The surface this nanobody covers is a largely helical, rather hydrophobic patch on a polymerase beta nucleotidyltransferase domain-containing protein from Bacillota.

The target: MPVKKYTIEEIKAIVEPIARKYGVARVYLFGSYARGDVIENSDVDFRVDKGSLKGMFALCGLYTELEEALEMKVDVFTTGSLEDDFLQKIKNEEILLYAE

The starting nanobody: QVQLVESGGGLVQAGGSLRLSCAASGLTDSILAMAWFRRAPGKEREFVAAISFIFDLTYYADSVKGRFTISRDHAKNTVSLQMNSLRPEDTAVYYCAAALKGNGHYGPEPGHFPYWGQGTRVTVSA

Predicted structure:
């Protein structure tokens, strides 16, 4: 079966209500979808500033709801979980999807 | 469906240690988190500890912080609870529970875990 492919605008529209529900401060898209070099089976990569989102269980909820809504494998990283070198690399390519 | 089997319960003196294990089988690829709950005589089930399979994050009830450690063996789909500095009030039946992708809500409440083991009894004598 064909795998869904989304424009950045479609991803933003899907992400916005979910991000608001979980109280995140900001959501950024990075990786192949942000660069525009998506290939078959590319994951959708998100960096999240947590805002009022707290704890392991809320993160699990955010992750699963994004994956279900996009019908694609996603990666969710909190800003604090990223090494400085990696964070600087993705800041050069990332696209803001949601800010509270 | 997921099956969970606990082991490692027993009788121990106060101040002692026990290690509980929970082996998961079946459709384990869907597991998002596993947790330990306990039920003391005459009480409701209470949350003890949880570990996420996606984020490698842990979460503990205040009553066990610093004494209990939850950990995961990725190769064996096994979650363990190392219980140190045991007290008589830790006496309970300990249950392993699993939450899957698609649950809707996640939290330390028993209703957020659709899968449960049979329980293993821990008795801590004075």
């Amino acid at each position: 079966m064909p795998v869904k492919k989304y424009t950045i605008e479609e991803i933003k529209a899907i992400v916005e209500p979910i991000a608001r529900k979980y109280g995140v401060a900001r959501v950024y898209l990075f990786g192949s979808y942000a660069r525009g070099d998506v290939i078959e089976n590319s994951d959708v990569d998100f960096r999240v500033d947590k805002g009022s989102l707290k704890g392991m269980f809320a993160l699990c909820g955010l992750y699963t709801e994004l994956e279900e809504a996009l019908e694609m494998k996603v990666d969710v990283f909190t800003t604090g979980s990223l090494e400085d070198d990696f964070l600087q690399k993705i800041k050069n390519e990332e696209i803001l999807l949601y800010a509270e | 469906q997921v099956q969970l089997v606990e082991s490692g319960g027993g009788l121990v003196q106060a101040g002692g240690s026990l290690r509980l294990s929970c082996a998961a089988s079946g459709l384990t690829d869907s597991i998002l988190a596993m947790a330990w709950f306990r039920r003391a005589p005459g009480k409701e089930r209470e949350f003890v500890a949880a570990i996420s399979f996606i984020f490698d994050l842990t979460y503990y009830a205040d009553s066990v912080k610093g004494r209990f450690t939850i950990s995961r063996d990725h190769a064996k789909n096994t979650v363990s609870l190392q219980m140190n500095s045991l007290r008589p009030e830790d006496t309970a039946v300990y249950y392993c529970a699993a939450a899957l992708k698609g649950n809707g809500h996640y939290g330390p409440e028993p209703g957020h875990f659709p899968y449960w083991g049979q329980g293993t009894r821990v008795t801590v004598s004075a």

We number each chain sequentially, without an antibody scheme. The structures, and the verdicts on whether binding rises, falls or holds, come from computation rather than measurement.

At the start, binder side chains from the framework, CDR2 and CDR3 gather around target F57, while the CDRs also cover target M56, C60, Y63 and T64. Each variant is made from, and compared with, the best design so far, the incumbent.

## Position 55

We begin with F55->M, where the binder's ring lies against target L59, C60 and Y63. The edit is predicted to be strongly deleterious, and no reliable complex emerges. Flexible methionine probably cannot replace that broad aromatic face.

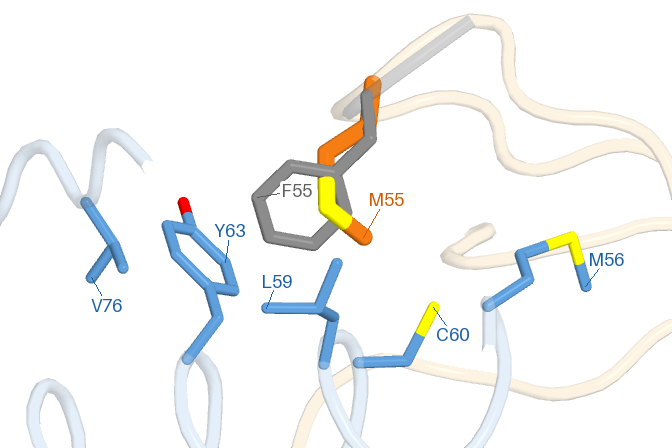
F55->M overlaid on the incumbent's pose near target L59, C60 and Y63, with the old side chain gray, the new one orange and target residues blue. In every panel, a dashed line is a polar contact in that particular model; the text goes by what most predictions agree on, which may be fewer bonds.

## Positions 106 and 112

Next come Y106->P and H112->S. The tyrosine spans target F57, C60, G61 and T64; the histidine has no lasting contact. The pair is predicted to be neutral, so the incumbent stays. Proline retains target F57 and C60, suggesting that the large ring is dispensable.

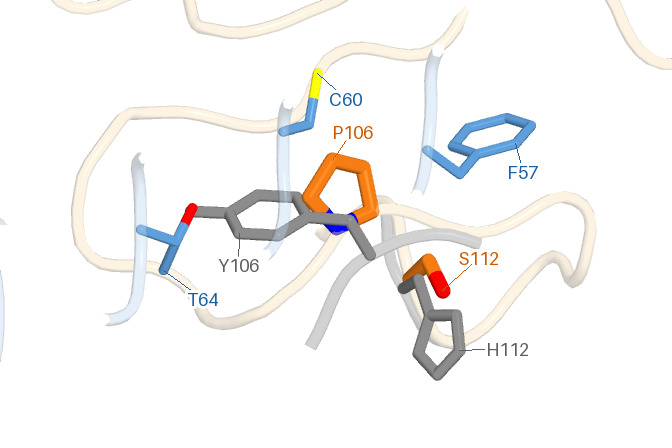
Y106->P and H112->S near target F57, C60 and T64, with the old binder overlaid on the new pose.

## Positions 51, 101 and 113

Now take I51->L, K101->E and F113->D. The isoleucine grazes target M56, the lysine meets target T64 and forms a salt bridge with E67, and the phenylalanine touches target F57. This variant is far inferior by the score and cannot be placed confidently. Charge repulsion and lost aromatic packing are both plausible causes.

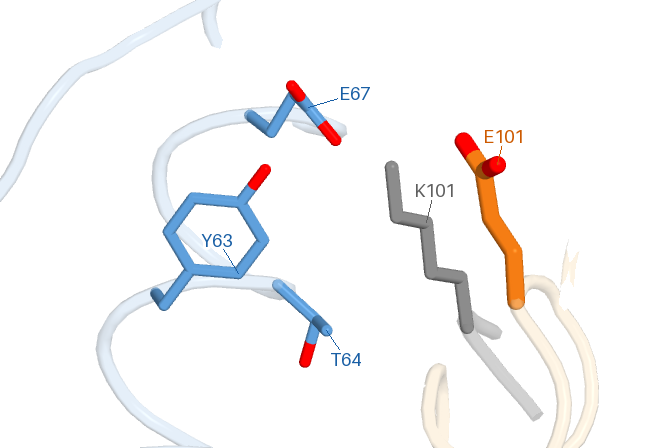
K101->E overlaid on the incumbent's pose near target T64 and E67.

## Positions 58 and 106

T58->I alters a residue that skims target M56, and Y106->R replaces the ring reaching from target F57 to T64. Together they are predicted to destabilize the complex. Arginine touches target T64 and pairs with E68, but binder positions 50, 106 and 113 lose target F57, which may outweigh the new contacts.

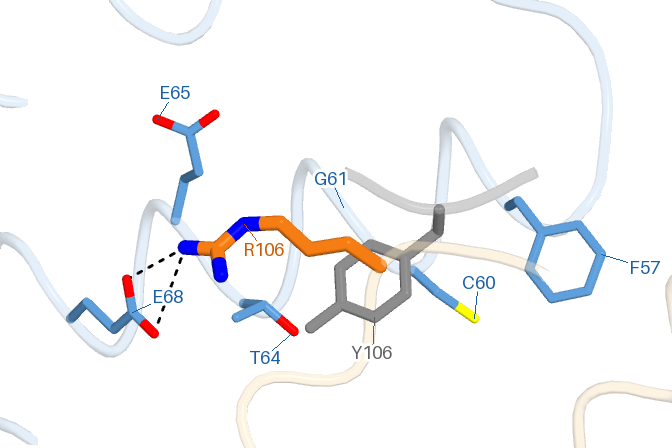
Y106->R beside target F57, T64 and E68.

## Position 108

What about P108->F, where the proline rests on target F57? The predicted effect is severely deleterious. No convincing pose is found, perhaps because a phenyl ring overcrowds that cluster.

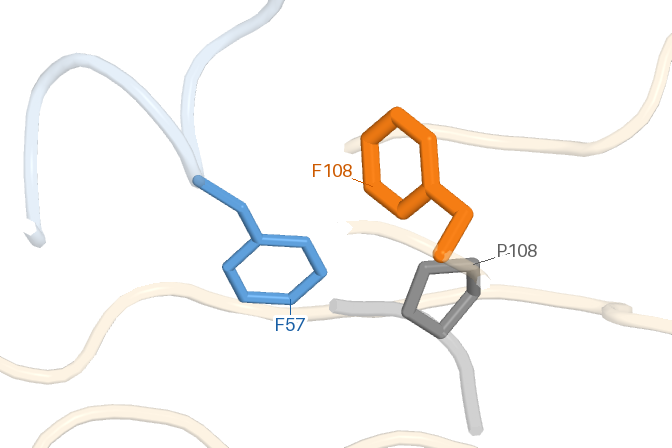
P108->F beside target F57.

## Position 59

Y59->E exchanges another neighbor of target F57, this time in CDR2. It is predicted to be beneficial, and this variant becomes the incumbent. Glutamate still touches target F57 and adds a hydrogen bond to the backbone of target M56, probably anchoring the edge of the patch.

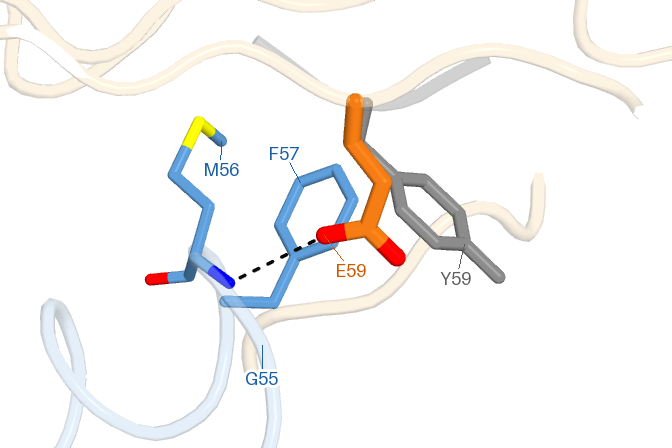
Y59->E beside target G55, M56 and F57.

## Positions 51, 103 and 106

Here we combine I51->F, N103->Q and Y106->P. The isoleucine brushes target M56, the asparagine has no regular partner, and the tyrosine covers target F57, G61 and T64. The variant is superior by the score, and all three edits carry forward. Proline sits on target C60 and binder H105 reaches target G61, while positions 51 and 103 gain no contacts. CDR3 may settle differently, but no single edit can take the credit.

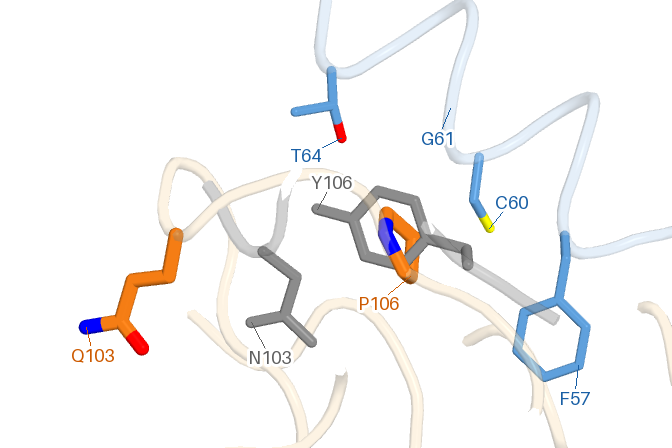
Y106->P and N103->Q near target F57, C60, G61 and T64.

## Positions 59, 101 and 106

Consider E59->M, K101->I and P106->I. The glutamate bonds to target M56, the lysine now just grazes target Y63, and the proline meets target C60. The combination is predicted to be deleterious. Both isoleucines find packing partners, but the hydrogen bond disappears and binder F113 leaves target F57; those losses probably cost more.

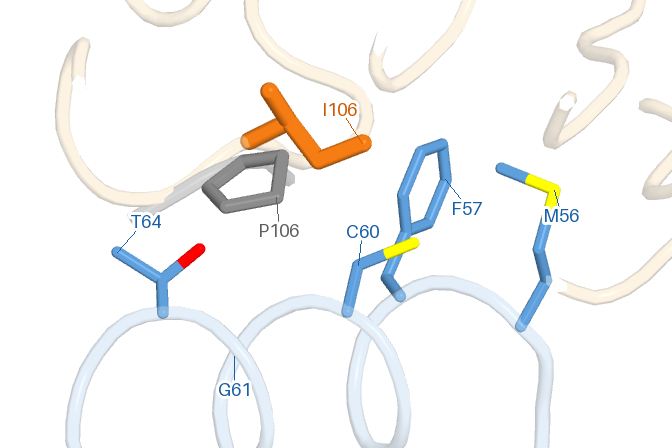
P106->I beside target F57 and C60.

## Positions 33, 55 and 106

A33->F, F55->V and P106->M come together. The alanine is marginal to target M56, the phenylalanine covers target L59, C60, Y63 and V76, and the proline touches target C60. They are predicted to destabilize the complex greatly. Although binder F33 adds packing, valine reaches only target L59. Losing the ring at 55 is the likely problem, as in our first variant.

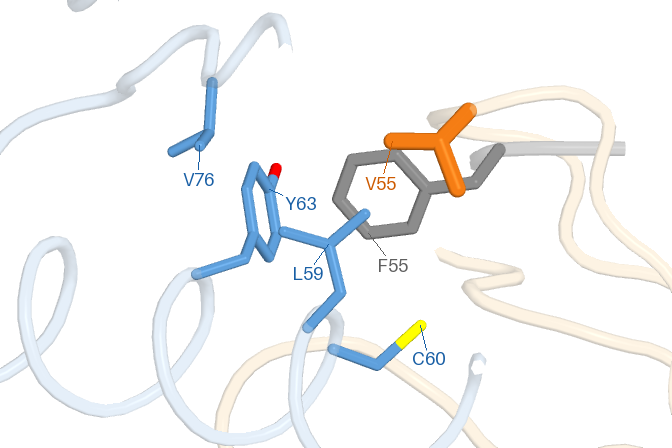
F55->V beside target L59, C60, Y63 and V76.

## Positions 57 and 108

L57->G and P108->G change residues that lean on target M56 and F57, respectively. By the score, the result is markedly inferior. The glycines hardly reach those partners, and may also loosen their loops.

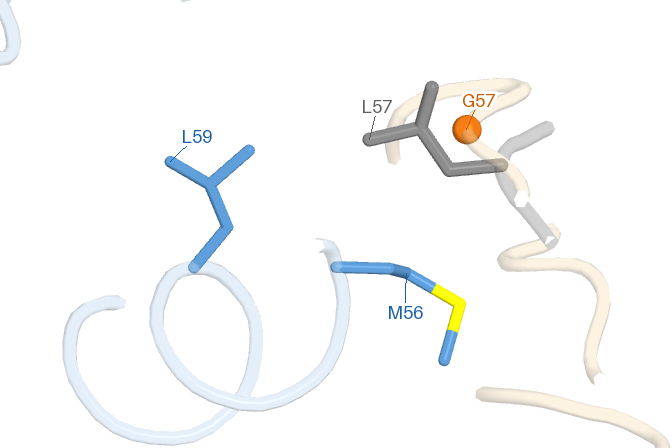
L57->G beside target M56 and L59.

## Positions 33 and 99

With A33->D and A99->V, we replace one alanine that skims target M56 and another with no persistent contact. The pair is predicted to stabilize the complex and joins the incumbent. Aspartate touches the target only lightly, and valine has no steady contact. Binder P106 gains target G61 and T64, though other contacts lapse. The effect may be indirect, through loop shape; the contacts do not settle it.

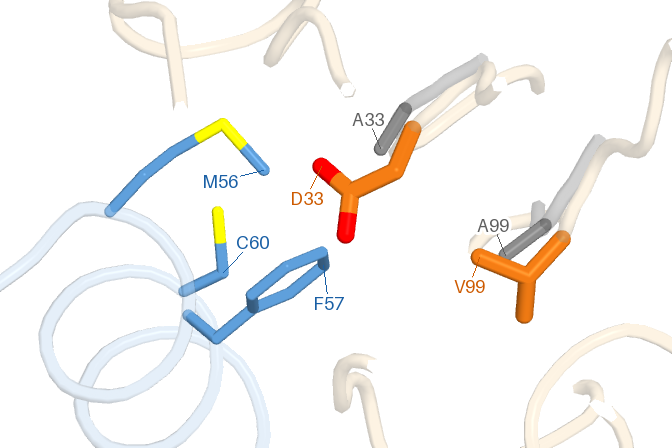
A33->D and A99->V near target M56, F57 and C60.

## Position 50

A50->W changes an alanine nestled against target M56 and F57. The prediction is strongly deleterious, with no dependable pose. Presumably a space that suits a methyl group cannot hold an indole.

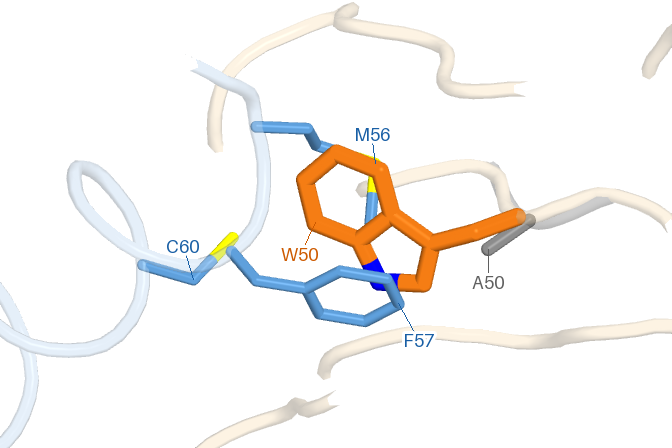
A50->W overlaid on the incumbent's pose near target M56, F57 and C60.

## Positions 59 and 105

Now for E59->Y and H105->Y. In the incumbent, the glutamate hydrogen-bonds to target M56, and the histidine to target Y22. This variant is inferior by the score. Binder Y59 lies against target M56 and F57, and binder Y105 against target E65, but both hydrogen bonds are gone, which likely explains the drop.

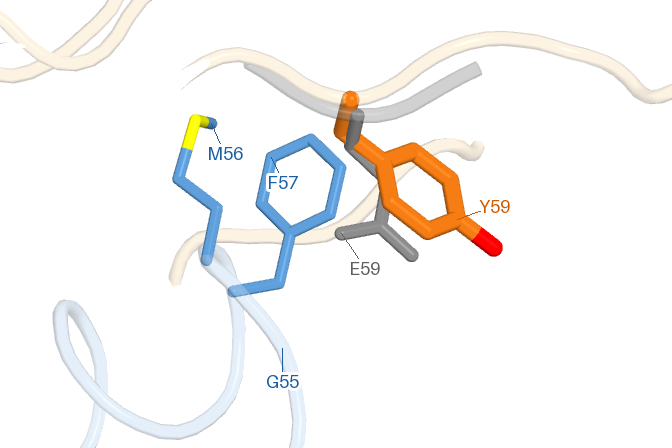
E59->Y beside target G55, M56 and F57.

## Position 52

S52->K replaces a serine in contact with target M56. It is predicted to destabilize the complex severely, leaving the pose uncertain. A long, charged side chain probably fits poorly so close to the methionine.

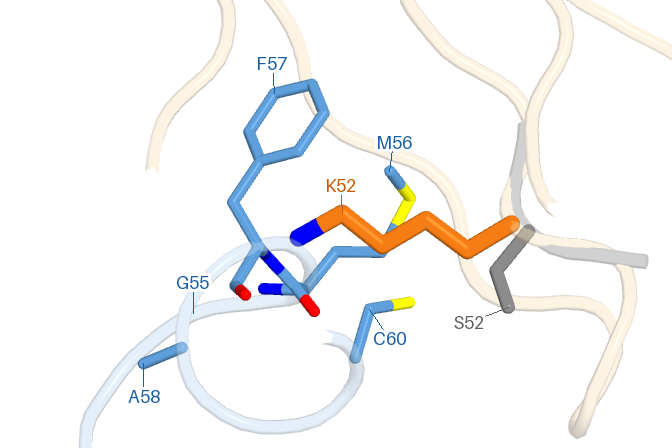
S52->K overlaid on the incumbent's pose near target M56, F57 and C60.

## Positions 59 and 101

E59->I and K101->Y replace the glutamate bonded to target M56 and the lysine skirting target Y63. The score rates this variant far inferior, and no trustworthy pose results. Isoleucine cannot supply the hydrogen bond, though its branching or the new tyrosine could also contribute.

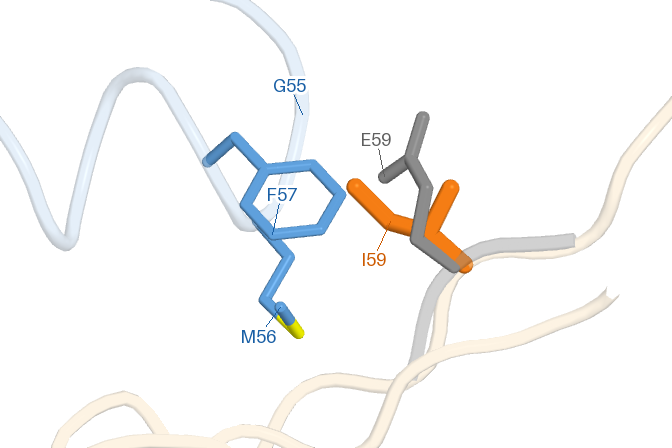
E59->I overlaid on the incumbent's pose near target M56 and F57.

## Position 59 alone

E59->F changes only the glutamate, which contacts target M56 and F57. It is predicted to be deleterious. Phenylalanine keeps both partners but lacks the backbone hydrogen bond, supporting the idea that this bond is glutamate's advantage.

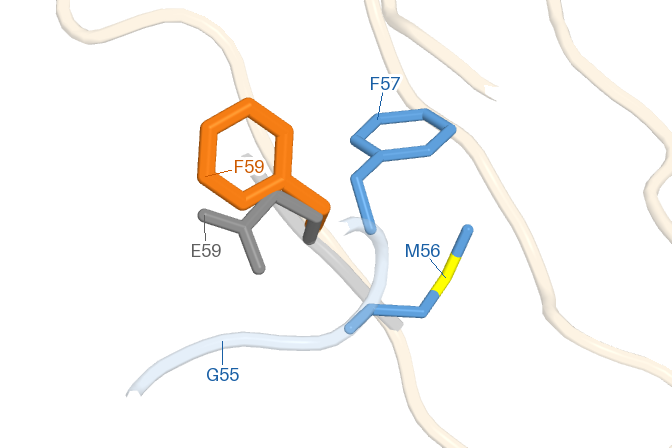
E59->F beside target G55, M56 and F57.

## Positions 57 and 105

L57->P and H105->I alter the leucine on target M56 and the histidine bonded to target Y22. The pair is predicted to be highly deleterious. Proline meets target M56 and L59, and isoleucine meets target T64 and E65. The lost hydrogen bond, or proline straining CDR2, could be responsible.

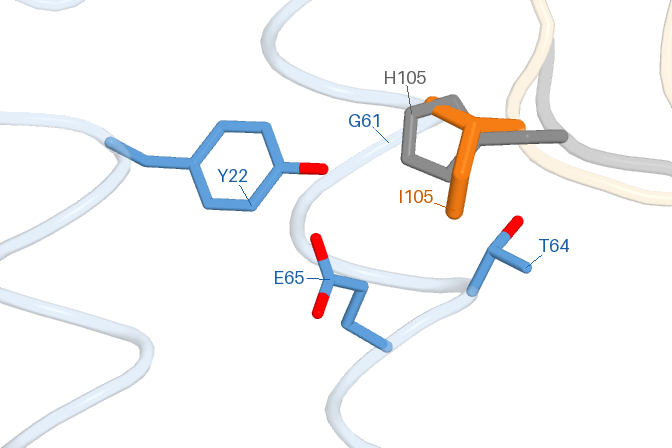
H105->I near target Y22, T64 and E65.

## What this target wants

The best design carries A33->D, I51->F, Y59->E, A99->V, N103->Q and Y106->P, and is far superior to the start by the score.

Its sequence: QVQLVESGGGLVQAGGSLRLSCAASGLTDSILDMAWFRRAPGKEREFVAAFSFIFDLTEYADSVKGRFTISRDHAKNTVSLQMNSLRPEDTAVYYCAAVLKGQGHPGPEPGHFPYWGQGTRVTVSA

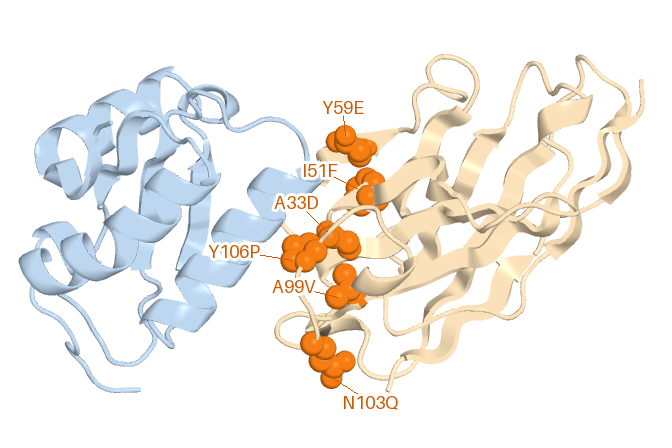
The whole final complex, with the target pale blue, the binder pale orange and side chains that differ from the start as orange spheres.

The predictions favor a snug, mostly hydrophobic enclosure of target M56 and F57. Binder F47, P108 and F113 surround the phenylalanine, binder S52 and L57 meet the methionine, and the small A50 touches both. Nearby, they favor an aromatic ring at binder position 55, spanning target L59, C60, Y63 and V76, with binder L32 and I54 also on target Y63.

Among polar contacts, the best supported is binder E59's hydrogen bond to the target backbone. Binder H105's bond to target Y22, and a compact proline at 106 over target C60, G61 and T64, also look useful, though neither position is edited alone.

The predictions argue against bulk at binder positions 50, 52 and 108, against removing the ring at 55, against glycines at 57 and 108 together, and against trading glutamate at 59 for a side chain that only packs.